The binder covers a patch of helices, loops and a short stretch of strand on a response regulator receiver domain-containing protein from the Rhizobium/Agrobacterium group. Aliphatic side chains lie among polar and charged ones on this surface.

Target sequence: MKRPTILLLEDQPLVSWDVEEMLRDAGLGEAVMMASCRDAEAWLVDRSPDAAVLDIFLRDGECVEIAETLVRRNIPFVVHSAHSEPSDAHAVFLHGQWISKPADPTELLHAIRLCLLQAHCA

Starting nanobody sequence: QVQLVESGGGLVQAGGSLRLSCAASGAKRPILSMTWFRQAPGKEREFVAAVNLNFGITTYLPSVKGRFTISRDNAKNTVYLQMSSLKPEDTAVYYCGGLGFSEDDSGKLYTYWGQGTQVTVSS

Folding the sequences together gives this model.
């Protein structure tokens, strides 16, 4: 069977590797790890993931455009953020499931499983 | 023109209930998600609840989880916020927001806002 592709947008290497390990150990899919909005934009030009895990704030800014692209393509996503309270400036991210950092691994995996089920049924 | 109109606000005693409505009209393409924010006097606008209309996923402010329920009626392009066990701290103007496509056919997304509806919870 073809494994799902999960875009992981996270610029803290330890967090990125922890999430990748969680996905690998659970057999949920292959992580495509990006540390910047620019790299994720380039990857998305001609490819789409089955789901995504996003941090709002990366070293090259807020990835509003990434979230907008995922919404336009009907790709489900989890927002994995150190900030627990979204603002109206981050309204597009409210389209995703919000999981606060540091994440309970069970909660994060459950959110990602829900994304993958929705992508499969769509 | 996309318009969001809130209704259902009012004065209620603590422990009571209200149901807010947000009706969307004028959209050429479907609204993608609906969000409730609130703003009390002297405070910043605060997220309350959201629903992803594509997948039906809901998100709640922790302090209202279990007391408030967001739901939708797709046939009427309407989203509801059922508020129960109301507390004086829930007193605020409640705003509905909708994420949708801009009307200029550019494919850009835009957040549309309603005018707000007052909820006052007396002790």
């Amino acid at each position: 069977m073809k494994r799902p592709t999960i875009l992981l947008l996270e610029d803290q290497p330890l967090v990125s590797w922890d999430v990748e390990e969680m996905l690998r150990d659970a057999g949920l899919g292959e992580a495509v790890m990006m540390a910047s909005c620019r790299d994720a934009e380039a990857w998305l030009v001609d490819r789409s993931p089955d789901a995504a895990v996003l941090d709002i704030f990366l070293r090259d800014g807020e990835c509003v455009e990434i979230a907008e692209t995922l919404v336009r393509r009907n790709i489900p996503f989890v927002v994995h953020s150190a900030h627990s309270e979204p603002s109206d400036a981050h309204a597009v991210f409210l389209h995703g499931q919000w999981i606060s950092k540091p994440a309970d691994p069970t909660e994060l995996l459950h959110a990602i499983r829900l994304c993958l089920l929705q992508a499969h049924c769509a | 023109q996309v318009q969001l109109v809130e209704s259902g606000g009012g004065l209620v005693q603590a422990g009571g209930s209200l149901r807010l409505s947000c009706a969307a009209s004028g959209a050429k393409r479907p609204i993608l998600s609906m969000t409730w924010f609130r703003q009390a006097p002297g405070k910043e606008r605060e997220f309350v609840a959201a629903v992803n209309l594509n997948f039906g996923i809901t998100t709640y402010l922790p302090s209202v989880k279990g007391r408030f329920t967001i739901s939708r009626d797709n046939a009427k392009n309407t989203v509801y916020l059922q508020m129960s066990s109301l507390k004086p701290e829930d007193t605020a103007v409640y705003y509905c927001g909708g994420l949708g496509f801009s009307e200029d056919d550019s494919g850009k997304l835009y957040t549309y806002w309603g005018q707000g509806t007052q909820v006052t919870v007396s002790s």

Numbering is sequential along each chain and follows no antibody scheme. All structures and binding effects are computed rather than measured, and may be mistaken. Each mutant is made from, and compared with, the template: the best design so far.

## L32F and N54H

Once L32F and N54H are introduced, predicted binding is about the same. CDR1 residue 32 still meets target Val71, while CDR2 residue 54 trades its hydrogen bond to target Asn74 for simple contact and leaves target His95. A salt bridge appears between binder Lys108 and target Glu65, so gains may offset losses. The template is unchanged.

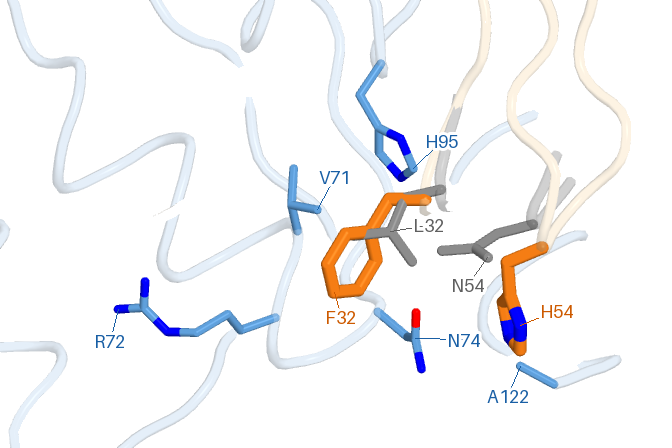
L32F and N54H near target Val71, Asn74 and His95, with old side chains gray, new ones orange and target residues blue. Dashes in these pictures mark polar contacts in a single prediction; only those that persist from model to model count as bonds in the text.

## S33V and L99I

With S33V and L99I, affinity is expected to decrease. In the template, Ser33 lies against target His95, and Leu99 of CDR3 against target Val92. The mutant cannot be placed reliably, so crowding by these β-branched replacements is only a conjecture.

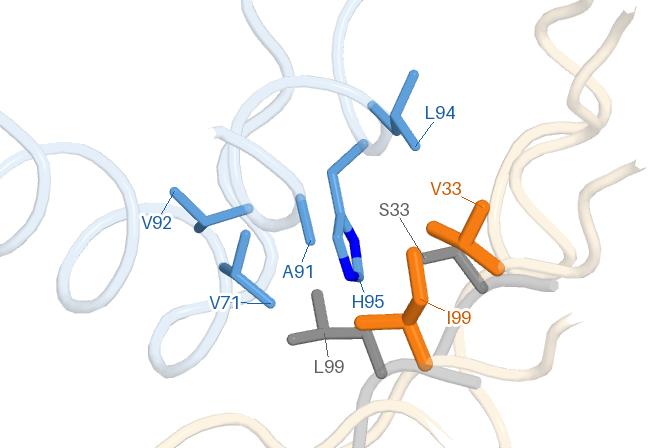
S33V and L99I near target Val92 and His95.

## I57L and L109K

For I57L and L109K, the predicted consequence is far worse binding. Binder Ile57 originally contacts target Gln97 and Gln118, and binder Leu109 spans target Glu68, Val71 and Arg72. The new contacts are uncertain, but lysine may be ill suited to a site beside valine and a like-charged arginine.

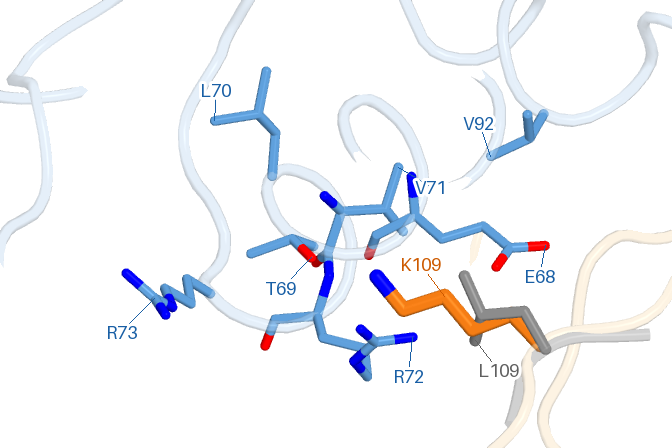
L109K, laid onto the template's pose, near target Glu68, Val71 and Arg72.

## N52E and F55Y

Assuming the binder acquires N52E and F55Y, the complex is predicted to be far less stable. In the template's CDR2, Asn52 hydrogen-bonds to target His95, including its backbone, and Phe55 covers target Asn74, Pro76 and Gln118. No dependable arrangement emerges for the mutant. Glutamate is longer and lacks asparagine's amide donor, which could disrupt those bonds.

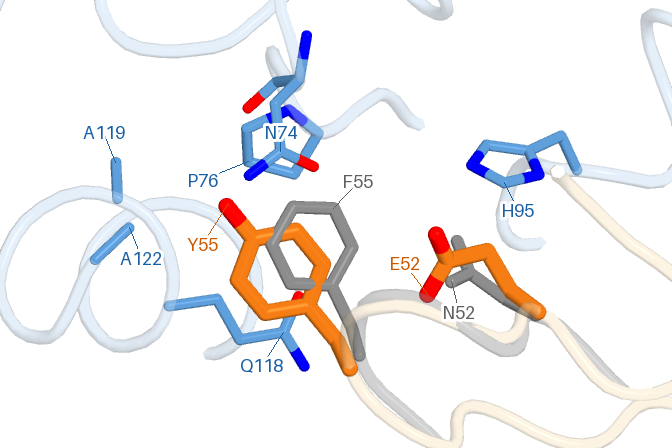
N52E and F55Y, laid onto the template's pose, near target Pro76, His95 and Gln118.

## F55Y and L109F

Once F55Y and L109F are introduced, the nanobody becomes a weaker binder in the prediction. One mutation adds a hydroxyl to the ring facing target Pro76; the other puts a ring where leucine meets target Val71. Either might strain the fit, but the mutant's placement is unresolved.

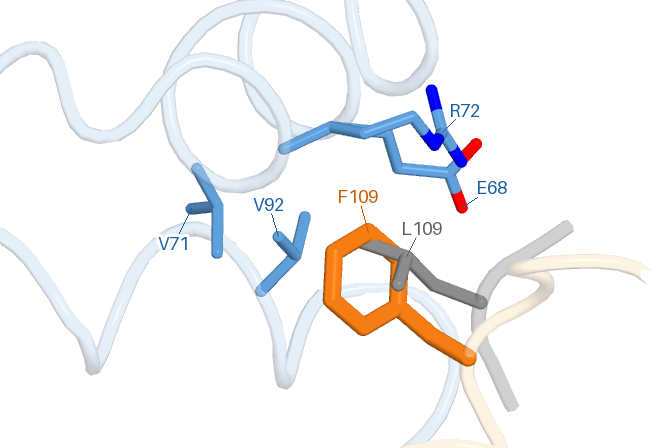
L109F near target Glu68, Val71 and Arg72.

## L32M and N52K

With L32M and N52K, affinity is expected to fall sharply. Methionine keeps the binder's contact point for target Val71 hydrophobic, whereas lysine replaces the short amide bonded to target His95 with a long, charged chain. The latter seems more disruptive, though no trustworthy structure confirms this.

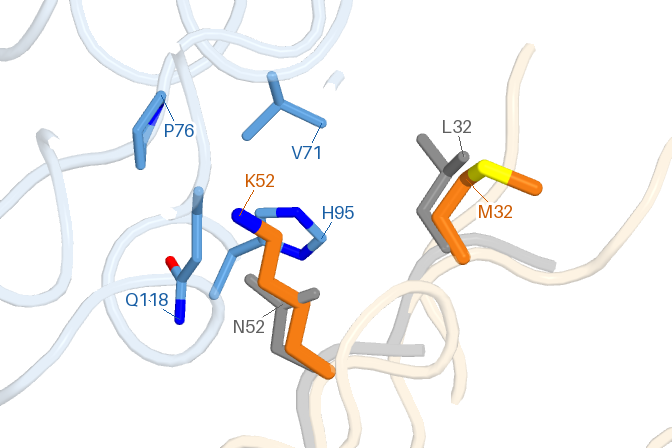
L32M and N52K, laid onto the template's pose, near target Val71 and His95.

## L32I and L109F

For L32I and L109F, modelled binding worsens. Both template leucines touch target Val71, and their replacements cannot be located with confidence. Both mutants carrying L109F fare worse, suggesting that a ring fits this target helix poorly, although the mutation is not tested alone.

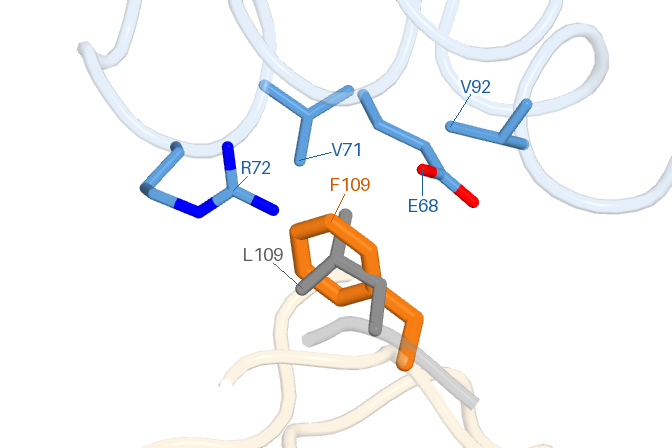
L109F beside target Val71, Arg72 and Val92.

## T59N and G107D

Assuming the binder acquires T59N and G107D, the complex is predicted to be far more stable. In CDR2, Thr59 only grazes target Gly96 and Trp98, whereas Asn59 hydrogen-bonds to the backbone of target Leu94, Gly96 and Trp98. An amide both donates and accepts hydrogen bonds, which plausibly suits exposed backbone at the start of a strand. CDR3 residue 107 remains marginal to target Arg72. The contacts point to Asn59, but the two effects are not separated. Both mutations enter the template.

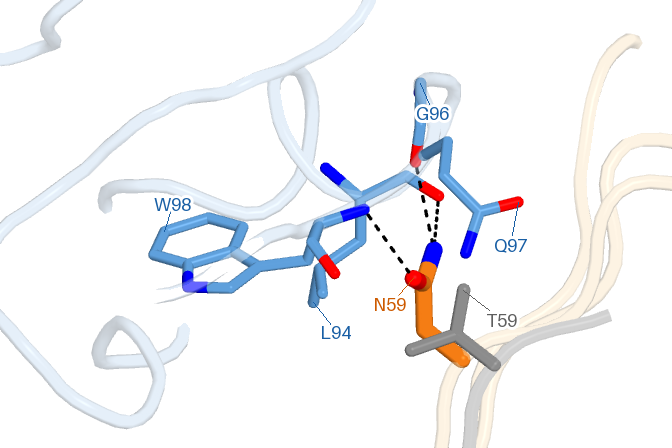
T59N near target Leu94, Gly96 and Trp98.

## F55W and I57K

Once F55W and I57K are introduced, predicted binding weakens. Binder Trp55 meets the same target residues as phenylalanine, Asn74, Pro76 and Gln118, while binder Lys57 keeps target Gln97 but loses Gln118. The larger ring thus finds no new partner that might compensate.

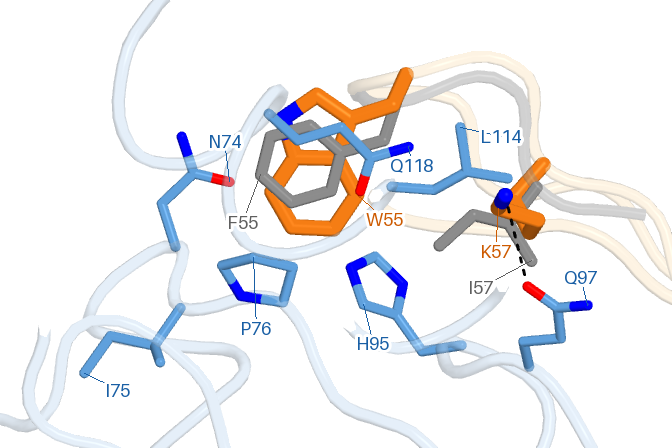
F55W and I57K near target Pro76, Gln97 and Gln118.

## T35F and F55N

With T35F and F55N, affinity is expected to increase. In CDR1, Thr35 scarcely reaches target Leu94, but Phe35 rests on both Ala91 and Leu94, apparently filling space over this hydrophobic patch. Binder Asn55 gives up target Asn74 and Pro76 and gains a hydrogen bond to Gln118, pairing two amides. Elsewhere, binder Ala50 reaches target Leu94, and target His95 gains contact with binder Leu99 while losing it with Ser33. Either mutation could supply the benefit, and both enter the template.

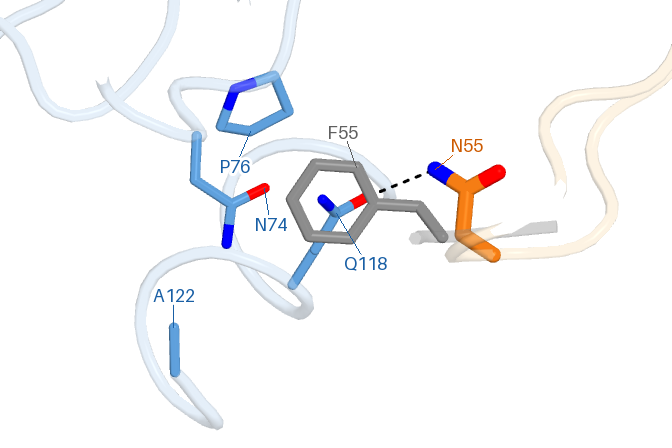
F55N near target Asn74, Pro76 and Gln118.

## F35V and N54Y

For F35V and N54Y, the computed consequence is much worse binding. Valine is probably too short to replace the ring over target Ala91 and Leu94, while tyrosine adds bulk where binder Asn54 only skirts target Asn74 and His95. Neither explanation can be checked, because the mutant has no reliable bound structure.

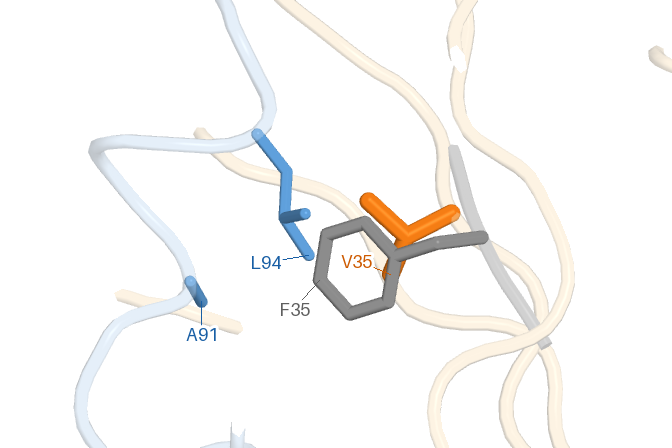
F35V near target Ala91 and Leu94.

## N55R and D107T

Assuming the binder acquires N55R and D107T, the modelled complex is less stable. Binder Arg55 still touches target Gln118 but hydrogen-bonds to target Asn74 instead. Binder residue 107 stays at the fringe of target Arg72. The exchanged bond or the lost negative charge near that arginine may be responsible.

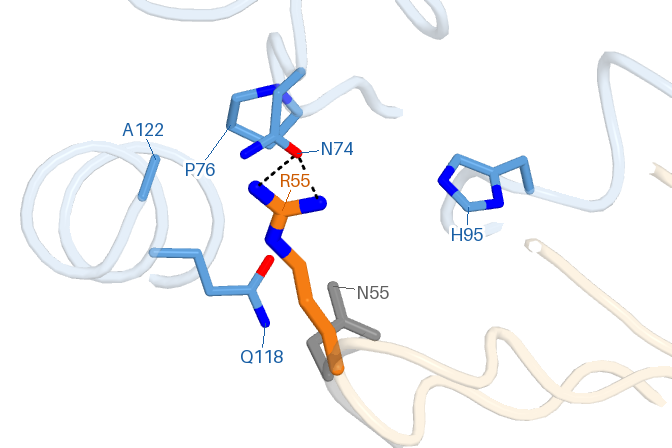
N55R near target Asn74 and Gln118.

## L32V and N55S

Once L32V and N55S are introduced, predicted binding is neither clearly tighter nor weaker. Binder Leu32 only brushes target Val71 and His95, whereas Val32 contacts His95 and bonds to it through the binder's backbone. Binder Ser55 touches target Gln118 but loses the hydrogen bond. These changes may cancel, and the template is retained.

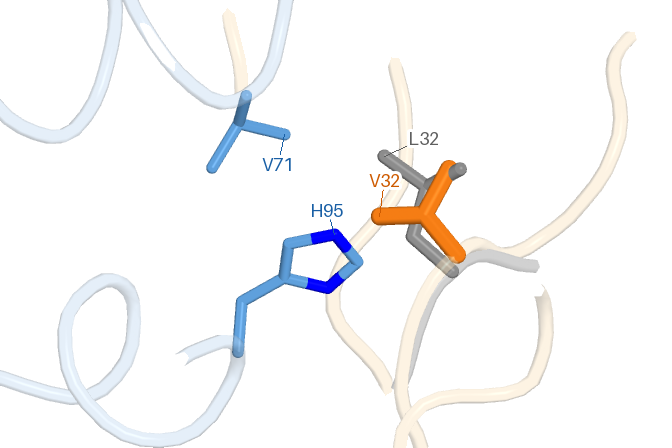
L32V near target Val71 and His95.

## F35M and L99P

With F35M and L99P, affinity is expected to drop steeply. Binder Met35 preserves contact with target Ala91 and Leu94, but binder Pro99 loses leucine's hold on target Val92 and His95 and finds no lasting partner. That loss seems the likelier cause, and proline's constrained backbone may also reshape CDR3.

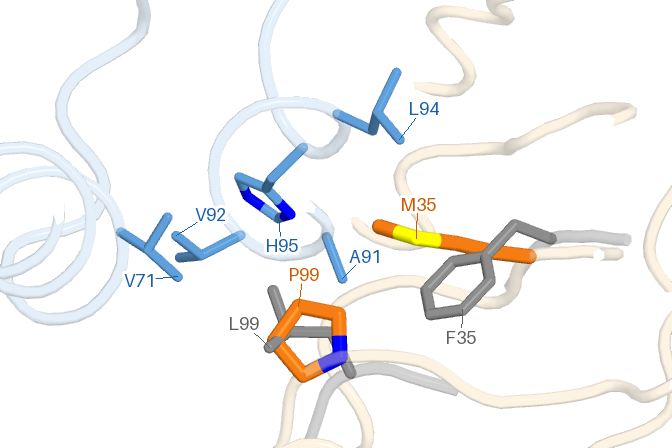
F35M and L99P near target Ala91, Val92, Leu94 and His95.

## L32T and N52H

For L32T and N52H, predicted binding worsens greatly. The template's Leu32 is peripheral, while its Asn52 is bonded to target His95. Histidine can form hydrogen bonds, but its ring may not reproduce the amide's geometry. The mutant's own contacts remain undetermined.

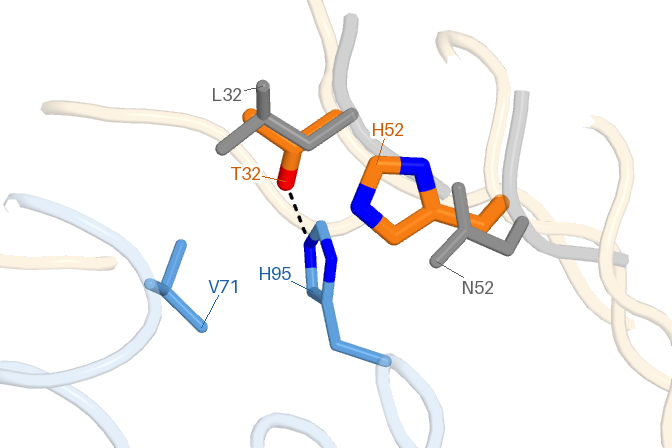
L32T and N52H near target Val71 and His95.

## L99I and L109I

Assuming the binder acquires L99I and L109I, the complex is predicted to be far less stable. Binder residue 99 shifts from target Val92 and His95 to Ala91, and binder residue 109 loses target Arg72. Framework Phe37 also leaves target Ser87 and Asp88, although binder Phe47 gains Ser87. Moving the side-chain branches nearer the backbone appears to disturb the wider interface, even at unchanged size.

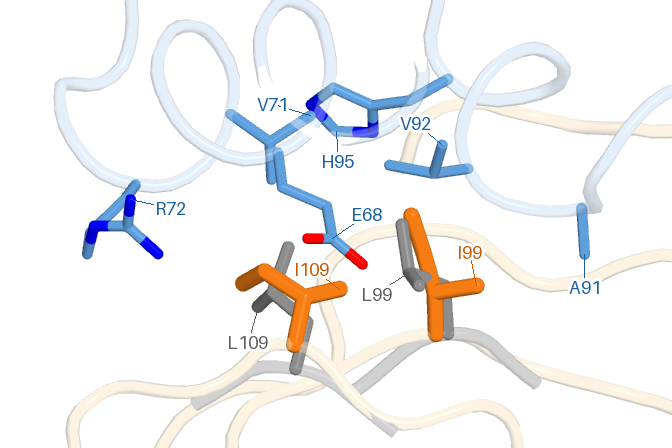
L99I and L109I near target Arg72, Ala91, Val92 and His95.

## What the target favors

The best design overall carries T35F, F55N, T59N and G107D. It is predicted to bind far better than the starting nanobody, with moderate confidence in the modelled interface.

Final sequence: QVQLVESGGGLVQAGGSLRLSCAASGAKRPILSMFWFRQAPGKEREFVAAVNLNNGITNYLPSVKGRFTISRDNAKNTVYLQMSSLKPEDTAVYYCGGLGFSEDDSDKLYTYWGQGTQVTVSS

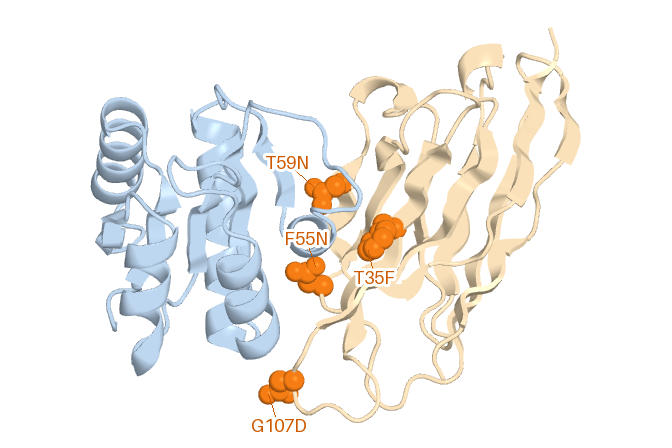
The final complex, with the target pale blue, the binder pale orange and side chains that differ from the start as orange spheres.

The predictions favor hydrophobic cover for the target's helices: binder Phe35 over Ala91 and Leu94, binder Leu99 against Val92 and His95, and binder Leu109 across Glu68, Val71 and Arg72. Framework Phe37, Arg45, Phe47 and Trp113 meet the target loop from Pro86 to Asp88, but their preferences are untested.

In CDR2, the predictions favor short amides: Asn52 for target His95, and Asn59 for the backbone of target Leu94, Gly96 and Trp98. Binder Asn55 suits target Gln118, although a mutant with serine there does about as well. Binder position 32 accepts some variation, and the contribution of binder Asp107 is unclear.

Because all mutations come in pairs, individual preferences remain inferences. With that limit, the predictions argue against a binder with charged or ring-bearing residues at 52, tyrosine, tryptophan or arginine at 55, valine at 35, leucine or lysine at 57, isoleucine or proline at 99, or lysine, phenylalanine or isoleucine at 109.